A phenylalanine stands out from a strand of the target, Immunity protein 52 domain-containing protein from Burkholderiaceae. A 70-residue minibinder meets its ring with two helices and a strand, and that strand pairs with target backbone on both sides.

The target's sequence is: MRPVNVMLSCIEPYENGWLAKSTPDGNGRYSGYVYIDGKNSIEMVGVLHVGPWLTESRTWWPGVYELQLLKELPTTVKQLISKLDLPAPLYLFMNLVDVSGTAIVTESDDGIERPFPIPTDSGTINFTPVLLDKLTYHESVVNALNKIRRVIGLKSSRPFYL

The starting binder's sequence is: MRVVERIAARGASEENIEAARSLLESPRDIDRRLREHEDDEGPPVLVLHIVRGTDPEIVREVYREIARSS

Modelled complex:
Amino acid sequence: MRPVNVMLSCIEPYENGWLAKSTPDGNGRYSGYVYIDGKNSIEMVGVLHVGPWLTESRTWWPGVYELQLLKELPTTVKQLISKLDLPAPLYLFMNLVDVSGTAIVTESDDGIERPFPIPTDSGTINFTPVLLDKLTYHESVVNALNKIRRVIGLKSSRPFYL
Amino acid sequence: MRVVERIAARGASEENIEAARSLLESPRDIDRRLREHEDDEGPPVLVLHIVRGTDPEIVREVYREIARSS
């Protein structure tokens, strides 16, 4: 289930709702989960894939997640709305958590992808909430996600693939 | 408590407060739900919430007020 790589077929009762985790790796670490809290909210958490690139040891590509949010999440949400009988309106809140000490890879002014360290005081990045509406979803998500570029000091440029 | 009363005076309902509390508490629960063998720091994560039937601007304001108080 994208953008969080979790299978809902393994969902189990947990606290006041239902929890599904990813398959653990060889060290017992999970890459994500989905928590469904009654009828009020759905939480999806995905561990960012970080690794060394060029001058940075903990880099990740925001474009991978941005494309999943734009192209794959609407299908997932439609399926969840249907299965859980969730009444409109619904809103999407997007957050990056514990991203201090990482660098994002994105296109610089010269068109070359480069790593950009996230400032140490920006460990959590909260994005503008998005109404889940077929007509406005795409533009609203793109506009919200521009904050990633501003946090690292780039002008609010829209990546070509969005 | 006092933060909740100030937020309620701005028109926040119990549903807005509950939605914002869920957003704020998510980071505390991530470590418990993700790890079996965690080292010192939690991993960097993308967190998504799909929230039912509330004004997102009020939810954002409640979230920021609660987060500042904690």
């Amino acid at each position: 289930m994208r953008p969080v790589n979790v299978m809902l077929s393994c969902i189990e009762p947990y606290e006041n709702g239902w929890l599904a985790k990813s398959t653990p790796d060889g060290n017992g670490r999970y890459s994500g989960y989905v928590y469904i809290d009654g009828k009020n909210s759905i939480e999806m958490v995905g561990v960012l894939h970080v690794g060394p690139w060029l001058t940075e040891s903990r880099t990740w590509w925001p474009g991978v997640y941005e494309l999943q949010l734009l192209k794959e999440l609407p299908t997932t949400v439609k399926q969840l709305i249907s299965k859980l009988d969730l009444p409109a309106p619904l809103y999407l809140f997007m957050n990056l958590v514990d991203v201090s000490g990482t660098a994002i890879v994105t296109e610089s002014d010269d068109g070359i992808e480069r790593p950009f360290p996230i400032p140490t005081d920006s460990g959590t990045i909260n994005f503008t909430p998005v109404l889940l509406d077929k007509l406005t979803y795409h533009e609203s998500v793109v506009n919200a996600l521009n904050k990633i570029r501003r946090v690292i000091g780039l002008k609010s440029s829209r990546p070509f693939y969005l | 408590m006092r933060v909740v009363e100030r937020i309620a005076a701005r028109g926040a309902s119990e549903e807005n407060i509950e939605a914002a509390r869920s957003l704020l508490e998510s980071p505390r629960d991530i470590d418990r739900r993700l790890r079996e063998h965690e080292d010192d720091e939690g991993p960097p994560v993308l967190v998504l919430h799909i929230v039912r039937g509330t004004d997102p601007e009020i939810v954002r304001e409640v979230y920021r007020e609660i987060a500042r108080s904690s």

Every structure and binding outcome here is computed, and none is measured. Each variant edits the parent sequence, meaning the best binder so far.

What happens if we change the binder's Glu36 to Arg and Pro44 to Val?

Prediction: The variant is expected to be a weaker binder. In the parent sequence, Glu36 in the second helix touches target Tyr30, while loop residue Pro44 nestles against target Leu48, Val99 and Thr102. The variant cannot be placed reliably. Losing proline's rigidity may loosen the approach to the binder's strand, but either edit could be responsible.

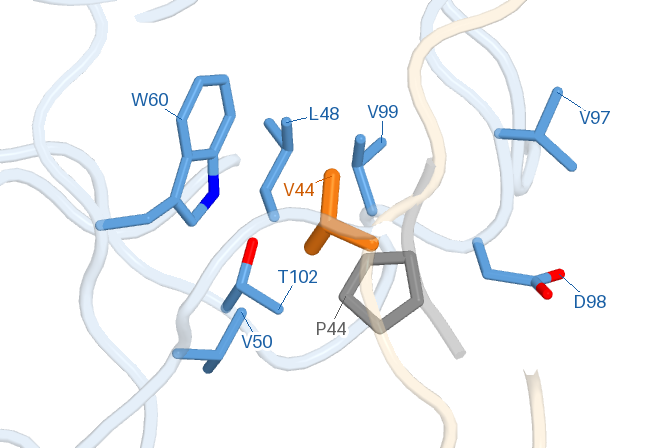
Pro44 to Val is shown with the old side chain gray, the new one orange, and target residues including Leu48, Val99 and Thr102 blue. The close-ups each come from a single predicted structure, whose polar contacts are dashed; the text follows the consensus of the predictions, so the two can differ.

What about Tyr63 to Arg, in the third helix?

Prediction: The edit is predicted to be tolerated, without benefit. Tyrosine rests on target Asn126, whereas arginine finds no lasting partner. The binder shifts, bringing its Val62 against target Tyr91 and Phe93, which may offset lost polar contacts. The parent sequence stays.

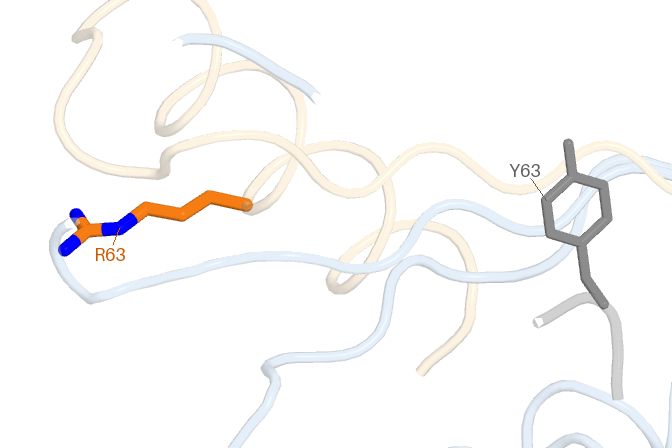
Tyr63 to Arg is shown with the old binder overlaid on the new pose and no target residue near enough to draw.

How does His37 to Asn, in the second helix, fare?

Prediction: This variant is predicted to bind about as tightly, and is not kept. Histidine only grazes target Asn27 and Gly28, and asparagine holds no contact, so there seems little to lose.

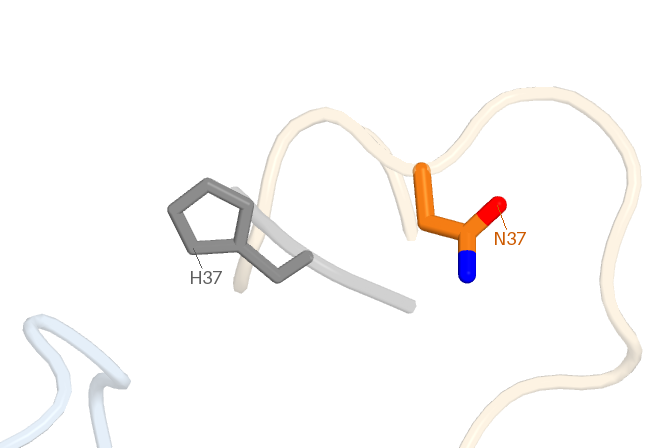
His37 to Asn appears with the old binder overlaid on the new pose and no target residue within drawing range.

Suppose we change Arg33 to Trp and Leu48 to Tyr?

Prediction: The pair is predicted to be severely damaging. Arg33, in the second helix, forms salt bridges with target Glu15 and Glu43. Leu48, on the strand, sits among target Met44, Leu69, Leu73, Leu92 and Met94. No dependable arrangement emerges for the variant. Tyrosine may be too long for that hydrophobic pocket, or tryptophan too bulky for its site, and we cannot separate the two.

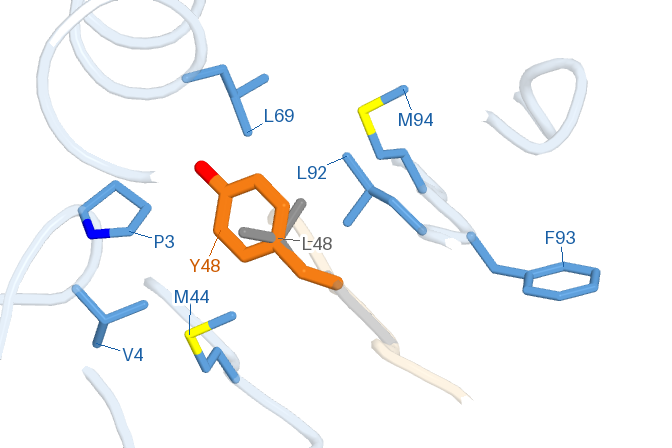
Leu48 to Tyr is shown among target residues including Met44, Leu69, Leu92 and Met94.

What does Thr54 to Leu do, in the loop after the strand?

Prediction: The variant is predicted to bind much more tightly. Threonine has no persistent contact, but leucine reaches target Phe93, and binder Val59 gains a contact with target Pro129. A longer, nonpolar side chain plausibly shields more of the aromatic ring from water. This becomes the parent sequence.

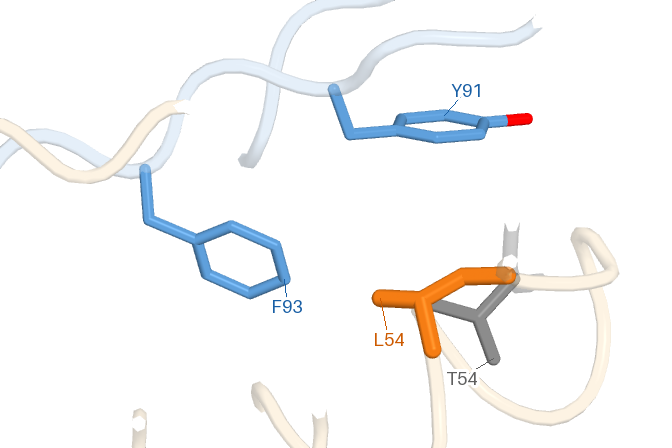
Thr54 to Leu is shown beside target Tyr91 and Phe93.

And if we change Asp39 to Ile and Arg60 to Gln?

Prediction: We expect a stronger binder. Asp39, in the loop before the strand, has no regular partner, whereas isoleucine lies along target Tyr30, Ser31, Gly32 and Tyr33. Position 60, in the third helix, makes no lasting contact before or after. The new nonpolar packing is the likelier cause, apparently outweighing lost salt bridges to target Glu15, though neither edit is tested alone. Both are carried forward.

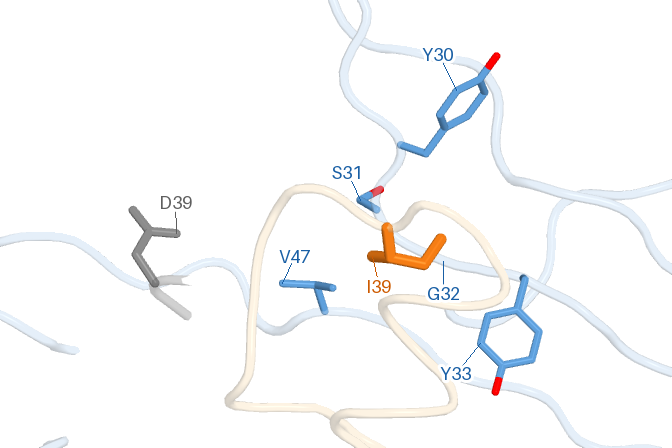
Asp39 to Ile is shown by target Tyr30, Ser31, Gly32, Tyr33 and Val47, with the old binder overlaid on the new pose.

What follows from Leu46 to Asp, on the strand?

Prediction: This variant is predicted to bind far more weakly. The backbone hydrogen bond to target Gly46 survives, but the residue leaves target Leu96 and touches target Gly46 and Tyr65 instead. Stripping water from a carboxylate is costly, and these largely nonpolar surroundings probably offer little in return. Leucine stays.

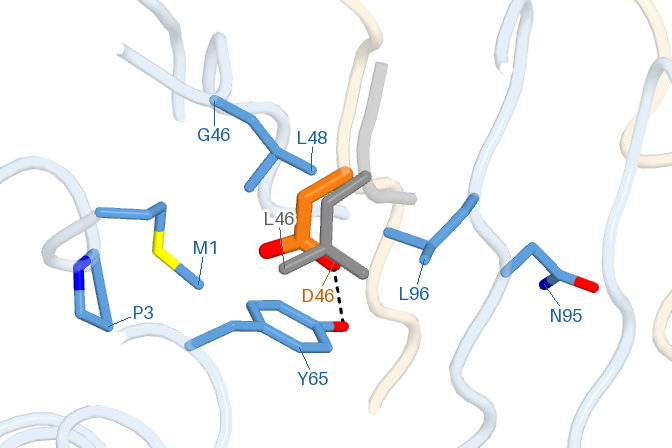
Leu46 to Asp is shown with target residues including Gly46, Tyr65 and Leu96.

How about Glu38 to Lys together with Val59 to Met?

Prediction: The edits are predicted to be tolerated, with no advantage. Loop residue 38 trades a salt bridge with target Lys21 for a glancing touch on target Tyr30. In the third helix, methionine meets target Tyr91, Phe93 and Pro129 just as valine does. Restored salt bridges to target Glu15 may balance the loss. Neither edit is kept.

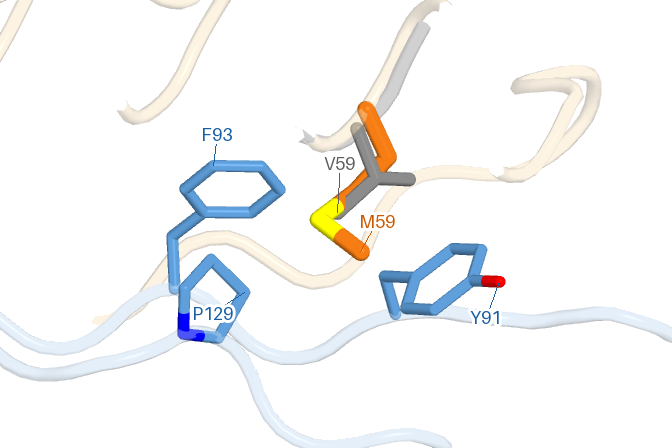
Val59 to Met is shown against target Tyr91, Phe93 and Pro129.

What would you expect of Val62 to Ala, further along that helix?

Prediction: It is expected to be an equally strong binder. Alanine still reaches target Phe93, suggesting that valine's extra methyl groups add little here. The parent sequence is unchanged.

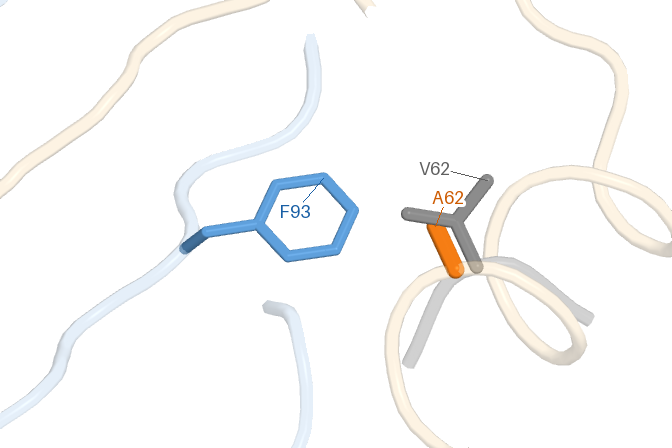
Val62 to Ala is shown next to target Phe93.

Where do Pro27 to Val and Val59 to Ala take us?

Prediction: Together they are predicted to be highly advantageous. Pro27, in the second helix, only brushes target Asn95 and Val97, and valine there makes no consistent contact. Ala59 keeps target Tyr91 but gives up Phe93 and Pro129. These contacts do not explain the gain. Replacing proline restores a backbone NH and might steady the helix, and alanine suits helices better than valine, but neither edit can claim the credit. Both enter the parent sequence.

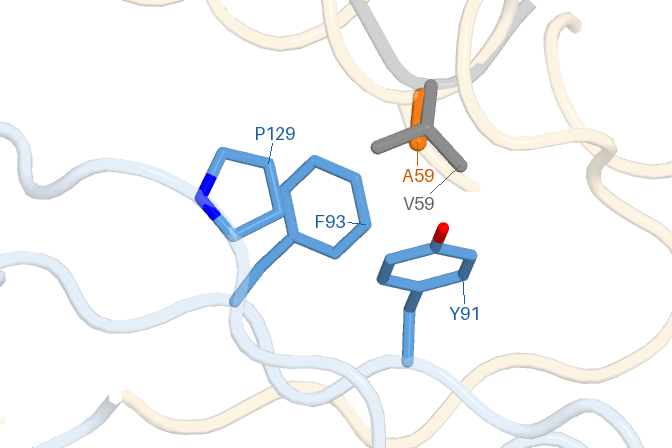
Val59 to Ala is shown with target Tyr91, Phe93 and Pro129.

What if we change Glu36 to Gly and Glu38 to Arg?

Prediction: The variant is predicted to bind about as tightly as the parent sequence, which stays. Glycine loses a hydrogen bond to target Tyr14 but removes a negative charge near target Glu15. Arg38 retains the backbone pairing with target Tyr30 and adds a hydrogen bond to the backbone of target Gly28, while bringing positive charge near target Arg29. Gains and costs may cancel.

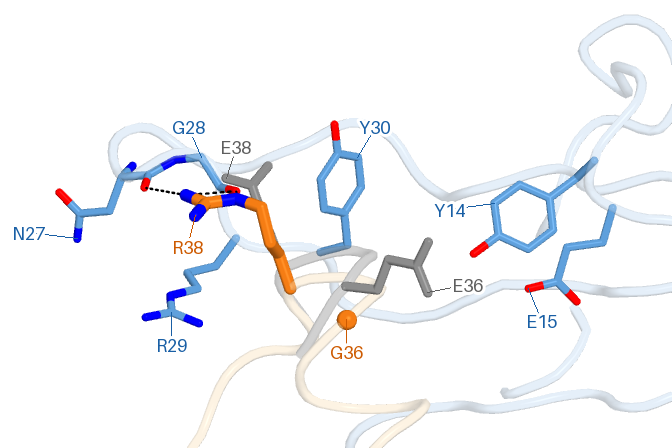
Glu36 to Gly and Glu38 to Arg are shown with target residues including Tyr14, Glu15, Gly28, Arg29 and Tyr30.

How does the binder respond to Arg33 to Met and Ile50 to Leu?

Prediction: The pair is predicted to be tolerated, and is not carried forward. Methionine forfeits the salt bridge to target Glu43 but still lies against target Tyr14, Tyr33 and Tyr35, so a long, flexible chain may matter more than charge. On the strand, leucine keeps target Ile42, Val77 and Leu132, exchanging target Leu90 for Met44 and Leu92.

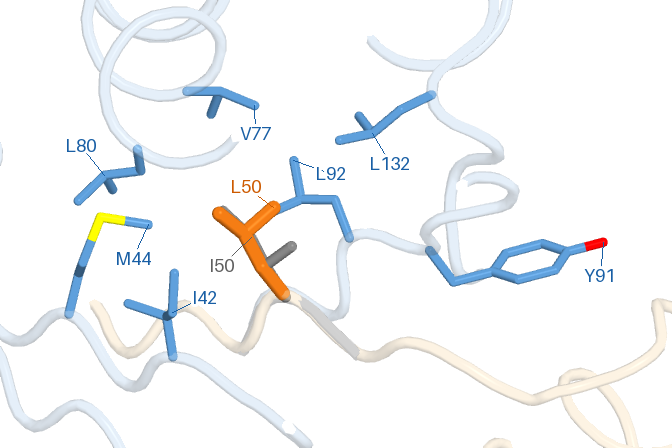
Ile50 to Leu is shown among target residues including Ile42, Met44, Val77, Leu92 and Leu132.

What comes of Leu46 to Phe with Leu48 to His, both on the strand?

Prediction: We expect neither a stronger nor a weaker binder. Phenylalanine leaves target Leu96 and spreads over a patch including target Pro3, Met44 and Tyr65. Histidine loses target Pro3, Leu73 and Leu92 but hydrogen-bonds to target Tyr65, and both backbone pairings hold. That polar partner, or phenylalanine's broader packing, may compensate for placing histidine in a greasy pocket. The leucines stay.

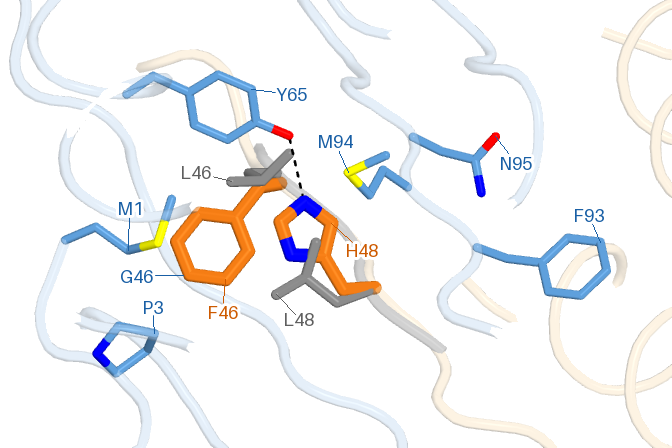
Leu46 to Phe and Leu48 to His are shown with target residues including Pro3, Gly46, Tyr65 and Met94.

And His49 to Glu, the next residue on the strand?

Prediction: This edit is predicted to be tolerated, but is not adopted. A hydrogen bond to target Glu43 gives way to two neighbouring negative charges. The backbone bond to target Phe93 persists, and may matter more than the side chain.

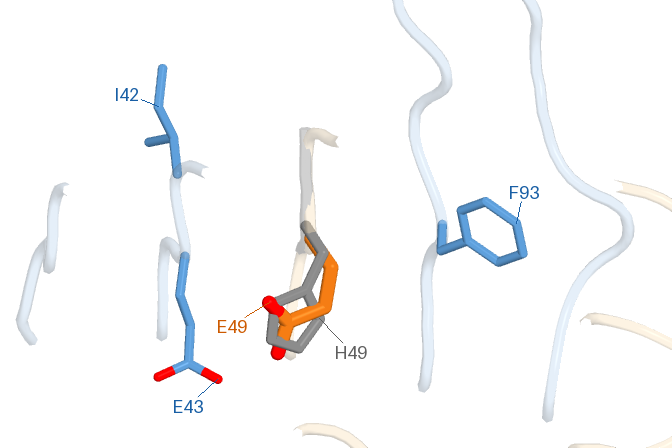
His49 to Glu is shown beside target Ile42, Glu43 and Phe93.

What happens with Pro44 to Leu and Arg52 to Leu?

Prediction: The variant is expected to be a much weaker binder. In the parent sequence, Pro44 fits against target Leu48, Val50, Asp98, Val99 and Thr102, while Arg52, at the strand's far end, touches target Asn40 and Pro87. The variant's placement is too uncertain to read contacts from. Both variants lacking Pro44 fare poorly, which suggests its ring matters, although each carries a second edit.

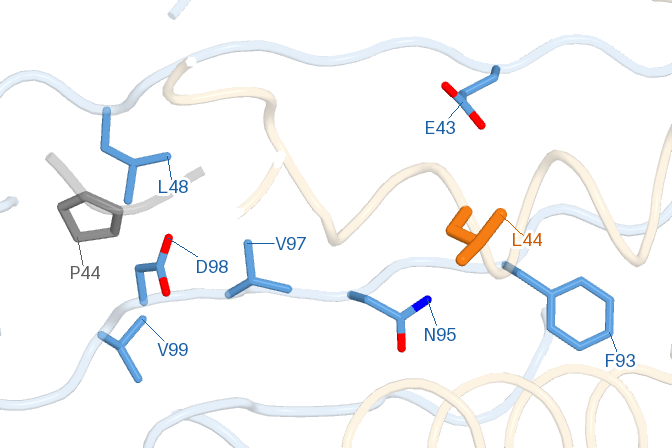
Pro44 to Leu is overlaid on the earlier design's pose, near target residues including Leu48, Val97, Asp98 and Val99.

What is the effect of Asp40 to Glu, in the loop before the strand?

Prediction: The variant is predicted to bind with much the same strength, so the parent sequence stands. Either residue pairs with target Tyr30 through its backbone, which may explain why the longer side chain matters little, even near negatively charged target Asp25.

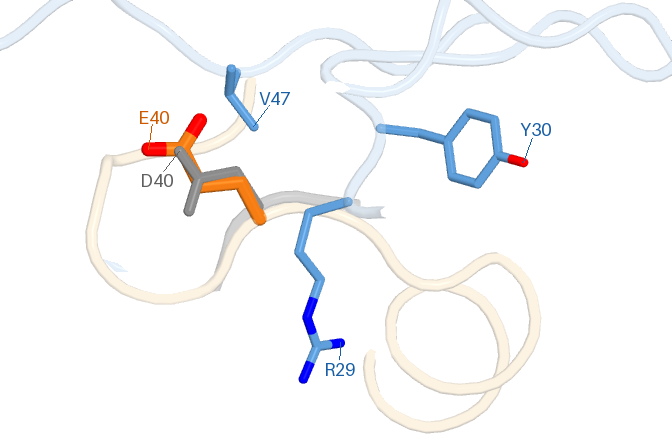
Asp40 to Glu is shown with target Arg29, Tyr30 and Val47.

How does Ile50 to Leu fare on its own?

Prediction: It is predicted to be tolerated, with no gain, and is not kept. Leucine preserves the backbone bond to target Ile42 and the contacts with target Ile42, Val77, Leu90 and Leu132. This pocket appears to accept either isomer.

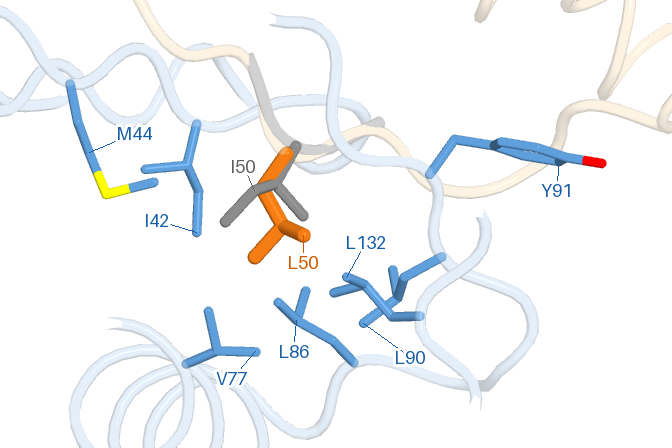
Ile50 to Leu is shown with target residues including Ile42, Val77, Leu90 and Leu132.

The best design overall carries Pro27 to Val, Asp39 to Ile, Thr54 to Leu, Val59 to Ala and Arg60 to Gln. It is predicted to bind much more tightly than the start, with a confidently modelled interface.

Its sequence is: MRVVERIAARGASEENIEAARSLLESVRDIDRRLREHEIDEGPPVLVLHIVRGLDPEIAQEVYREIARSS

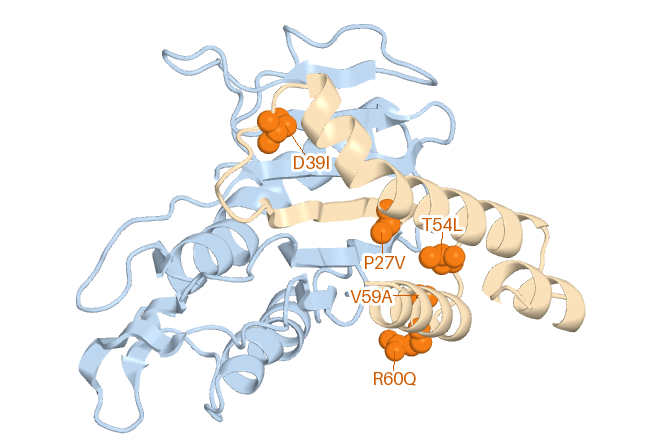
The whole complex is shown with the target pale blue, the binder pale orange, and side chains that differ from the start as orange spheres.

So what does this target want from a binder? The predictions favor a strand, binder residues 45 to 51, that pairs with target backbone on both sides and supplies hydrophobic side chains at 46, 48 and 50. Leucine serves at 46 and 48, where phenylalanine and histidine also pass as a pair, and either isoleucine or leucine serves at 50.

Around that strand, they favor leucine at binder position 54 against target Phe93, and a long, flexible residue at 33 against the target's tyrosines. Isoleucine at 39 is favored alongside glutamine at 60, and valine at 27 alongside alanine at 59, each supported only as a pair. Individual salt bridges appear negotiable.

The clearest thing to avoid, by these predictions, is aspartate at binder position 46. Replacing binder Pro44 also looks risky, as does combining tryptophan at 33 with tyrosine at 48, though those warnings come from paired edits.